Interface edits in a nanobody designed against a UPF0102 protein

The target was UPF0102 protein J5692_05175 from Bacteroidales, possibly a single domain of it. The site comprised neighbouring strands, the end of a helix and adjoining loops.

Target sequence: MDATGKRGEDAAALWLESRGHSILSRNWRGGRVELDIVSIDPEGIHFVEVKSRTAPVMADPAVNVNYAKQQHLVAAARKWLKGNPAFGDHEIFFDIITVIFDHKETHINYYRQAFIPTYA

Starting nanobody sequence: QVQLVESGGGLVQAGGSLRLSCGASGTISGIVSMGWYRQASGKQRELVASIFTNGLTLYADSVKGRFTISRDNAKNTVYLQMNSLKPEDTAVYYCKAIRLVDGPFVAYWGQGTQVTVSS

Predicted structure:
């Protein structure tokens, strides 16, 4: 992870804390899967993907999460939950935070529940 | 290792109040939350309330507005104030602490204290 990615993740974690989350994990790795931020708020556990860029940017790339990325995030979340049964009785959410660094300011957008995994 | 000691359980009439206490001792550095679960006879253990080091509180829907969790950081003690008690609140109440240990979170449990609410 480069300096922009690390700086973006730090900003996202601080933003989540300012919004009433408690940070449970950062840069968690479980074999071949990884999670940027795991947090908890009154509604449950959030698996948060952080996307950061330095301006100028052409478009916000975080609006949609493709199916392959969704499957990867779900697999990572399941592994985290299996490894942390202390938190096993909470609702779960998959969120995205985008962080765009401009020379004068930092722009943060939070997409709560960016997708809902569908299983039958 | 974390040791949890509960107190304050007992028998109370419906509409009454009880205050549970749970003190943590031992290796208490790294505790990220403390709280209460309950288990009625023949049922699975369920979350009642928890409080995190940053002040975040979580409550089961069935107790919102009646129960209040609080923490005394100096004493490493959490309290559960239980008001407007109902017979449905009858259960063994367990204190739980969650500690961050080398990556995974680990749960520690007290021995439980009986709360019985008579009609």
């Amino acid at each position: 992870m480069d300096a922009t990615g690390k700086r973006g993740e730090d900003a996202a974690a601080l933003w989540l804390e300012s919004r009433g989350h408690s940070i449970l994990s950062r840069n968690w790795r479980g074999g071949r899967v990884e999670l940027d931020i795991v947090s908890i708020d009154p509604e449950g556990i959030h698996f948060v993907e952080v996307k950061s860029r330095t301006a100028p940017v052409m478009a916000d790339p975080a609006v949609n999460v493709n199916y392959a990325k969704q499957q990867h995030l779900v697999a990572a979340a399941r592994k985290w939950l299996k490894g942390n049964p202390a938190f096993g009785d909470h609702e779960i959410f998959f969120d995205i935070i985008t962080v765009i660094f401009d020379h004068k300011e930092t722009h943060i957008n939070y997409y709560r529940q960016a997708f809902i995994p569908t299983y039958a | 290792q974390v040791q949890l000691v509960e107190s304050g359980g007992g028998l109370v009439q419906a509409g009454g109040s009880l205050r549970l206490s749970c003190g943590a001792s031992g290796t208490i550095s790294g505790i990220v939350s403390m709280g209460w679960y309950r288990q009625a006879s023949g049922k699975q253990r369920e979350l009642v309330a928890s409080i995190f080091t940053n002040g975040l509180t979580l409550y089961a829907d069935s107790v919102k507005g009646r129960f209040t969790i609080s923490r005394d950081n100096a004493k490493n003690t959490v309290y559960l104030q239980m008001n407007s008690l109902k017979p449905e609140d009858t259960a063994v109440y367990y204190c739980k602490a969650i500690r961050l240990v080398d990556g995974p979170f680990v749960a520690y449990w007290g021995q439980g204290t009986q709360v019985t609410v008579s009609s």

All structures and changes in binding were computed, not measured. Numbering is sequential along each chain, not by an antibody scheme. Every edit was to the binder, and each variant was built on and compared with the template, the best design up to that point.

(1) F52W in CDR2 was paired with K96I in CDR3. F52 had packed against target S22, I40 and F87, and K96 had hydrogen-bonded to the target's A86 backbone. In this binder, the pair sharply reduced predicted binding. No reliable pose emerged. Tryptophan may have been too bulky, and isoleucine cannot make lysine's hydrogen bond.

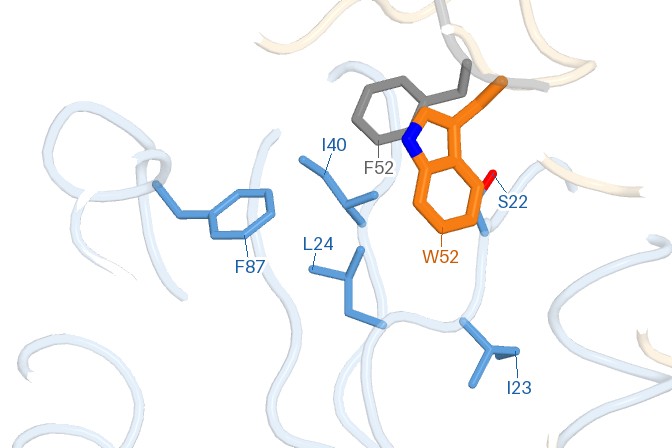
F52W beside target S22, I40 and F87, with the old side chain gray, the new one orange and target residues blue. Here and below, any dashes link polar atoms that lie close in one sampled model; the text counts only contacts that most of the models share.

(2) N54D was combined with I98Y. N54 in CDR2 had hydrogen-bonded to the target's H21 backbone and touched S22, while I98 in CDR3 lay against target A86 and F87. The variant was predicted to bind far less tightly, and its placement was uncertain. Losing the amide donor or crowding the loop with a ring could be responsible.

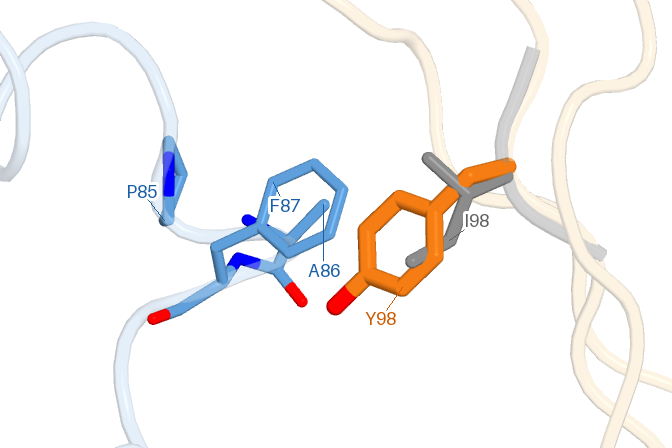
I98Y near target A86 and F87, laid onto the template's pose.

(3) N54H and L56R altered CDR2, where N54 met target H21 and S22, and L56 rested on target I40, D41 and P42. The edits appeared to leave predicted affinity much lower. The complex could not be modelled reliably. Both side chains grew, and arginine brought charge to a largely nonpolar contact.

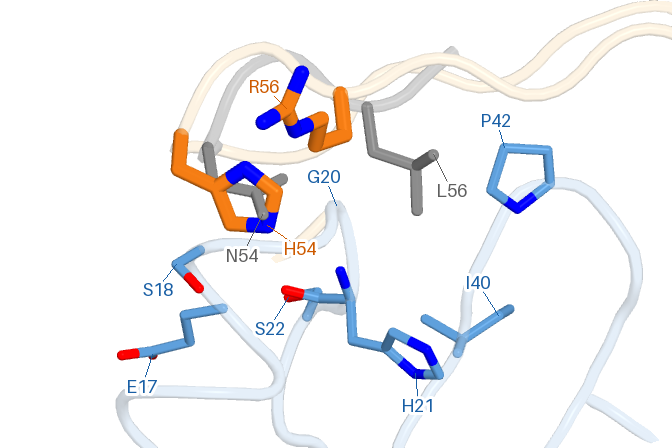
L56R and N54H near target H21, S22, I40 and P42.

(4) F52M and I98L replaced the binder residues flanking target F87, which also touched target I40 and A86, respectively. Modelled target engagement was greatly reduced, with no dependable pose. Both replacements were hydrophobic, which suggested that shape mattered at one position or both.

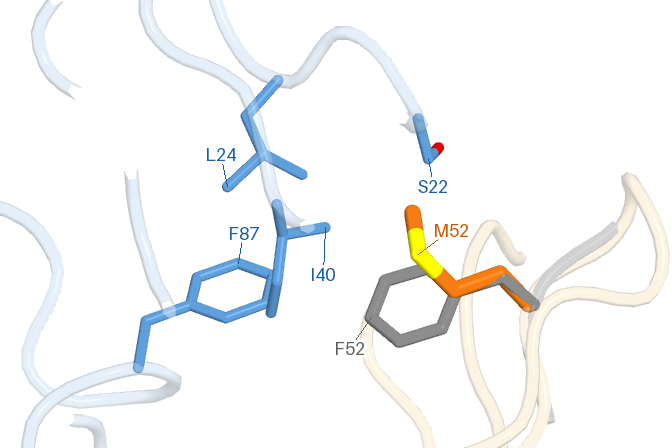
F52M near target S22, I40 and F87, laid onto the template's pose.

(5) L58F in CDR2 accompanied A107V in CDR3. L58 had touched target P42, and A107 target A86. Together the edits greatly weakened predicted binding. The nanobody found no settled position, perhaps because one of the larger side chains lacked room.

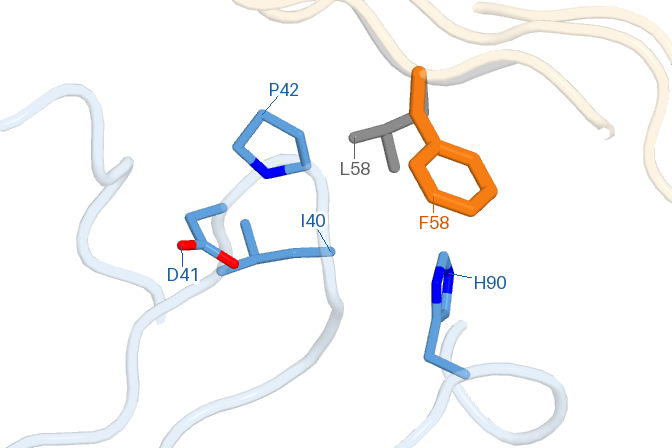
L58F near target I40, P42 and H90, laid onto the template's pose.

(6) L56R was paired with F105Y. L56 had covered target I40, D41 and P42. F105 in CDR3 had packed against target L24, W80 and F87, its backbone hydrogen-bonding to target N84. This variant was expected to bind far less tightly and gave no reliable pose. Sharing L56R with variant 3 made arginine a suspect, though neither edit was isolated.

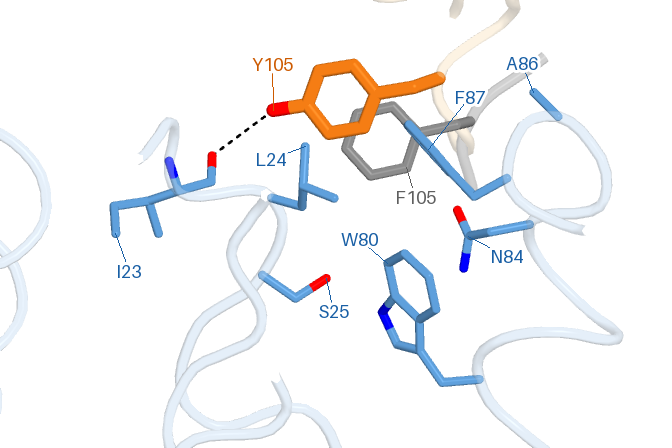
F105Y among target L24, W80, N84 and F87.

(7) L56T and L58V shortened the CDR2 leucines that lay over the target stretch from I40 to P42. Predicted affinity came out lower. T56 hydrogen-bonded to the target's G20 backbone and still touched D41, and V58 reached target I40, but neither packed on P42. The new polar contact apparently did not repay the lost nonpolar coverage.

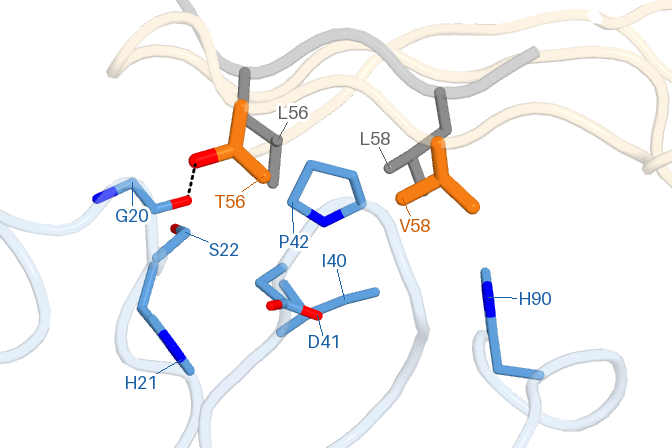
L56T and L58V near target G20, I40, D41 and P42.

(8) N54S was combined with L58M. N54 had bonded to the target's H21 backbone, and L58 had packed only against target P42. Computed target engagement improved, and the variant became the template. S54 hydrogen-bonded to target S22, while M58 spread across target I40, P42 and H90. A compact polar group and a longer, flexible side chain both plausibly helped.

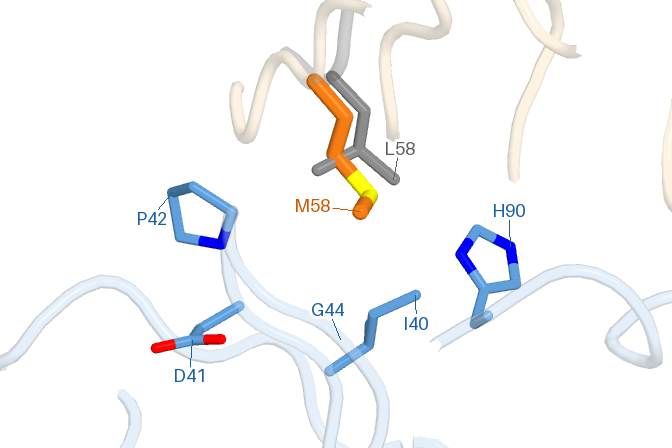
L58M beside target I40, P42 and H90.

(9) L56W and F105I changed L56, on target I40, D41 and P42, and F105, which now packed against target L24, W80, N84 and F87. The pair cut predicted binding sharply, leaving the pose unresolved. Tryptophan may have crowded the CDR2 contact, or isoleucine may have covered too little of the aromatic patch.

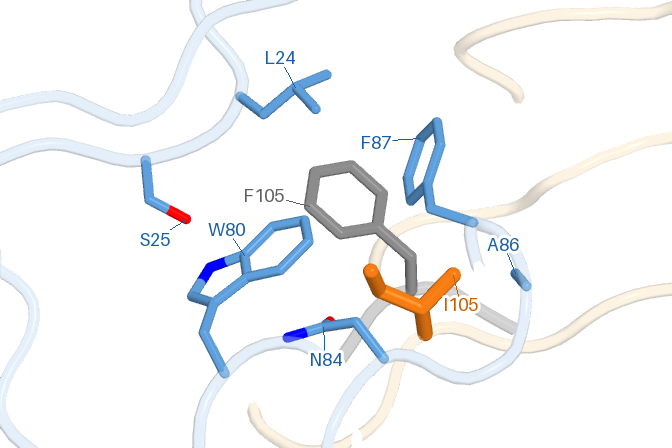
F105I near target L24, W80 and F87, laid onto the template's pose.

(10) G103N altered a CDR3 glycine that only grazed target N84. The variant was predicted to bind less tightly than the template. N103 made no lasting target contact, so the interface offered little explanation. The loop may have depended on glycine's backbone freedom.

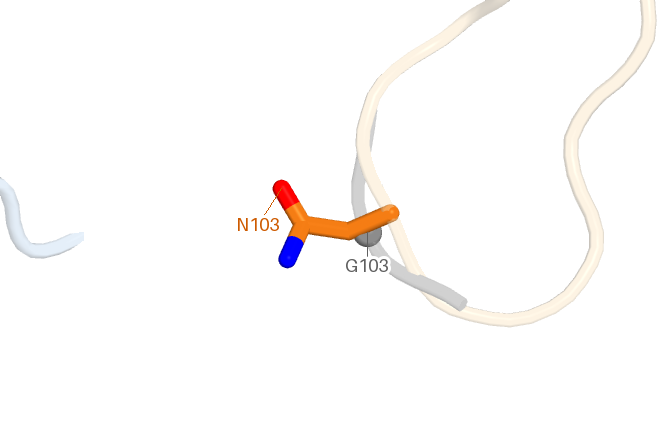
G103N, with no target residue close enough to be drawn.

(11) T57L in CDR2 accompanied P104S in CDR3. T57 had brushed target P42, and P104 target G83 and N84. The edits left predicted affinity higher, and both were carried into the template. L57 and S104 made the same marginal contacts, which did not explain the gain. An effect on loop conformation was possible.

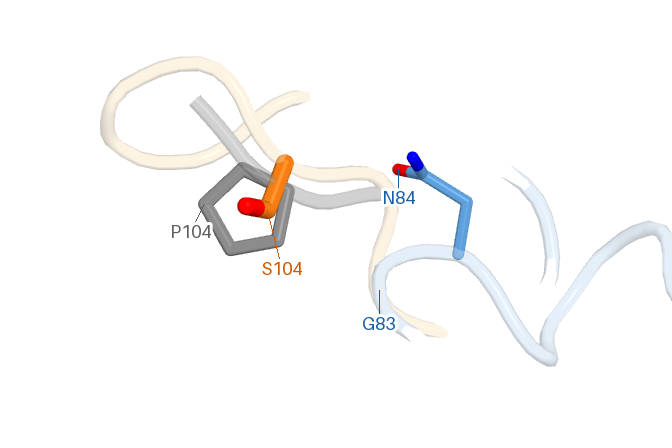
P104S beside target G83 and N84.

(12) L57I was paired with M58L. L57 had skimmed target P42, and M58 had spanned target I40, P42 and H90. Modelled engagement was comparable to that of the template, which was retained. I57 had no steady contact, L58 touched only P42, and binder L56 gained packing against target S22. Methionine's wider reach therefore seemed dispensable in this setting.

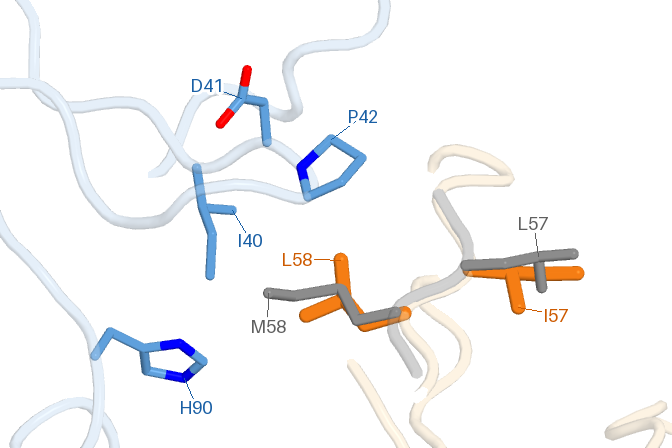
M58L and L57I near target I40, P42 and H90.

(13) F105Y was made alone, adding a hydroxyl to the ring that lay against target L24, W80, N84 and F87. In this binder, the edit boosted predicted binding and was carried forward. Y105 kept the earlier contacts and hydrogen-bonded to the target's L24 backbone, while binder K96 gained a salt bridge with target D89. The hydroxyl probably anchored the ring without sacrificing packing. This pointed further to L56R in variant 6, although the template had since changed.

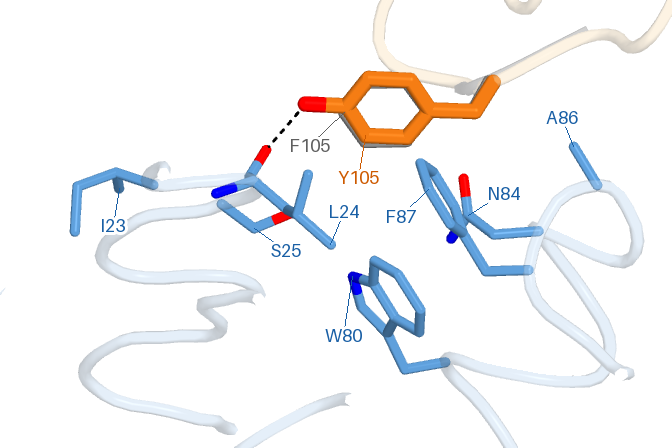
F105Y among target L24, S25, W80, N84 and F87.

(14) Y105L and V106I altered adjacent CDR3 residues. Y105 had packed against target L24, W80, N84 and F87 and bonded to the L24 backbone, whereas V106 scarcely reached target A86. The variant was expected to bind far less tightly and had no dependable pose. As in variant 9, loss of the ring was a likely but unisolated cause.

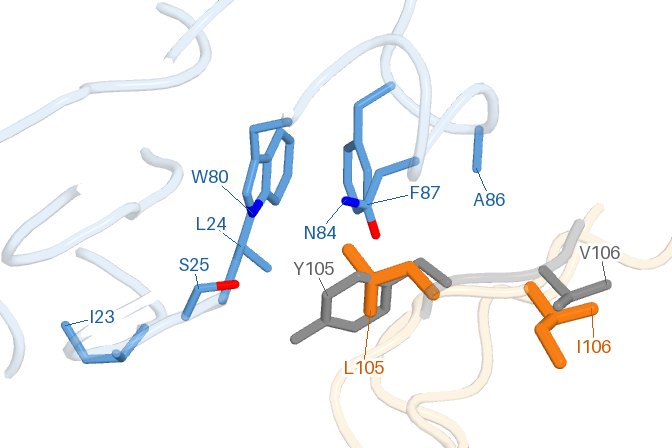
Y105L and V106I near target L24, W80, A86 and F87.

(15) L57F was combined with I98L. L57 had lightly touched target P42, and I98 had packed against target A86 and F87. Predicted affinity fell steeply, and no pose was trustworthy. I98L had also featured in variant 4, hinting that isoleucine's branching suited this spot, but the added ring could equally have interfered.

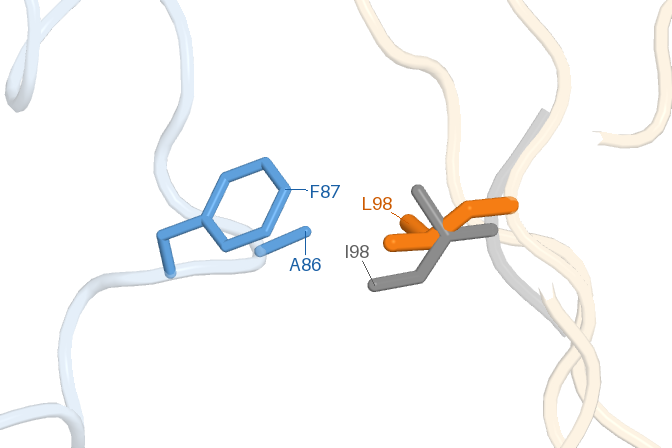
I98L beside target A86 and F87.

(16) L57G removed the side chain from a residue that only grazed target P42. Computed target engagement was greatly reduced. G57 kept that slight contact, but the salt bridge between binder K96 and target D89 disappeared. Glycine may have loosened CDR2 and shifted the nanobody's seating, an indirect effect that the local contacts could not confirm.

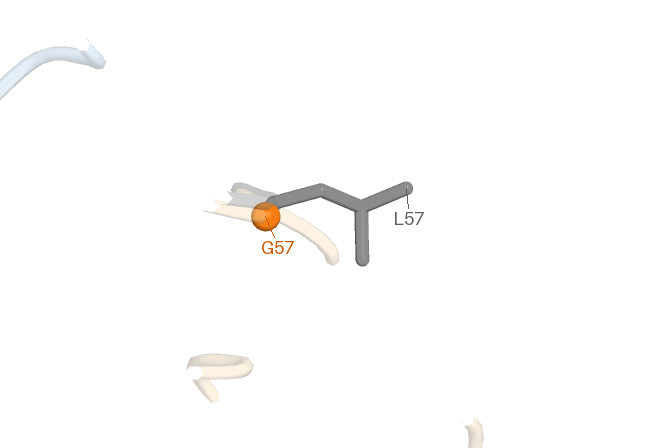
L57G, with no target residue close enough to be drawn.

(17) L56R and L57F replaced the leucine on target I40, D41 and P42 and its neighbour at the edge of P42. The pair strongly reduced predicted binding, with no settled pose. Every variant containing L56R had behaved this way, consistent with a poor fit for arginine, although L57F also remained suspect.

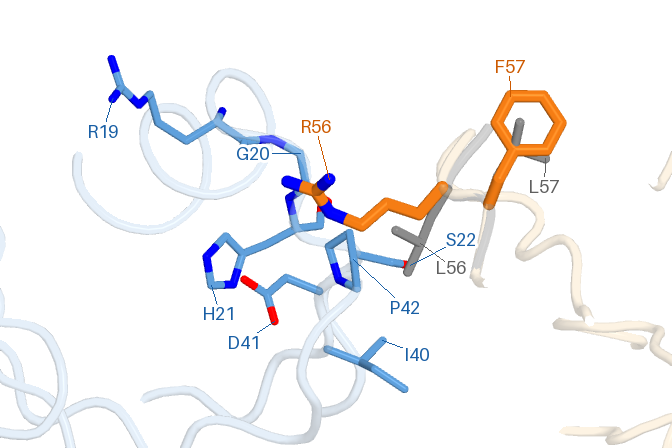
L56R and L57F near target S22, I40, D41 and P42, laid onto the template's pose.

(18) G30N in CDR1 accompanied the reversion S54N. G30 had no steady target contact, and S54 had hydrogen-bonded to target S22. The variant was predicted to bind less tightly. N30 stayed clear of the target, N54 regained its original contacts with target H21 and S22, and binder K96 lost its salt bridge with target D89. This fitted a preference for serine at 54, though G30N may have contributed.

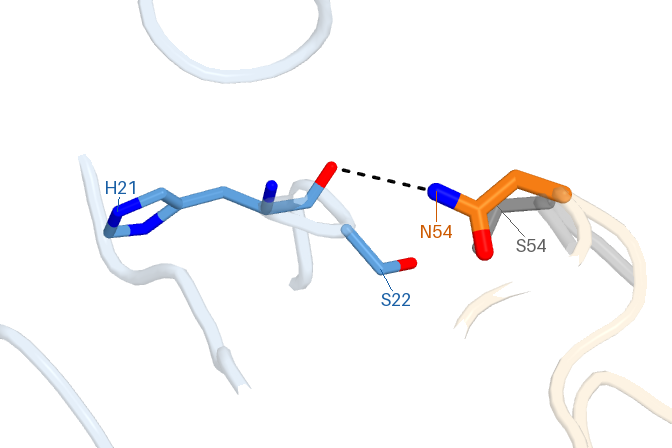
S54N beside target H21 and S22.

The best design was variant 13, carrying N54S, T57L, L58M, P104S and F105Y. Its predicted binding was far better than that of the starting nanobody, and its interface was modelled with confidence.

Final nanobody sequence: QVQLVESGGGLVQAGGSLRLSCGASGTISGIVSMGWYRQASGKQRELVASIFTSGLLMYADSVKGRFTISRDNAKNTVYLQMNSLKPEDTAVYYCKAIRLVDGSYVAYWGQGTQVTVSS

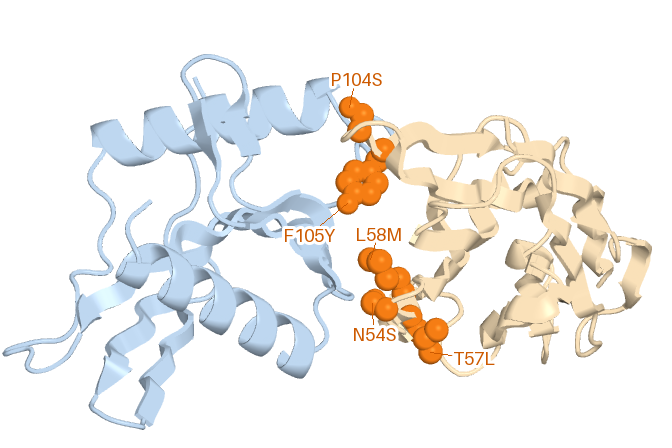
The final complex, with the target pale blue, the binder pale orange and side chains that differ from the start as orange spheres.

Against this target, the predictions favored nonpolar coverage of two patches, supported by polar contacts. On target L24, W80 and F87, they favored an aromatic residue at binder position 105, preferably tyrosine, which also bonded to the L24 backbone. Binder I98 and a small A107 lay against target A86. Around target I40 and P42, they favored binder F52, L56 and methionine or leucine at 58. A small polar S54 met target S22, binder K96 engaged target A86 and D89, and framework Y37 hydrogen-bonded to D89.

The predictions argued most directly against glycine at binder position 57 and asparagine in place of G103, although both positions lay at the interface's margin. On the weaker evidence of paired edits, they also disfavored arginine or tryptophan at 56, shortening both 56 and 58, aliphatic residues at 105, and the replacements tried for F52, K96, I98 and A107.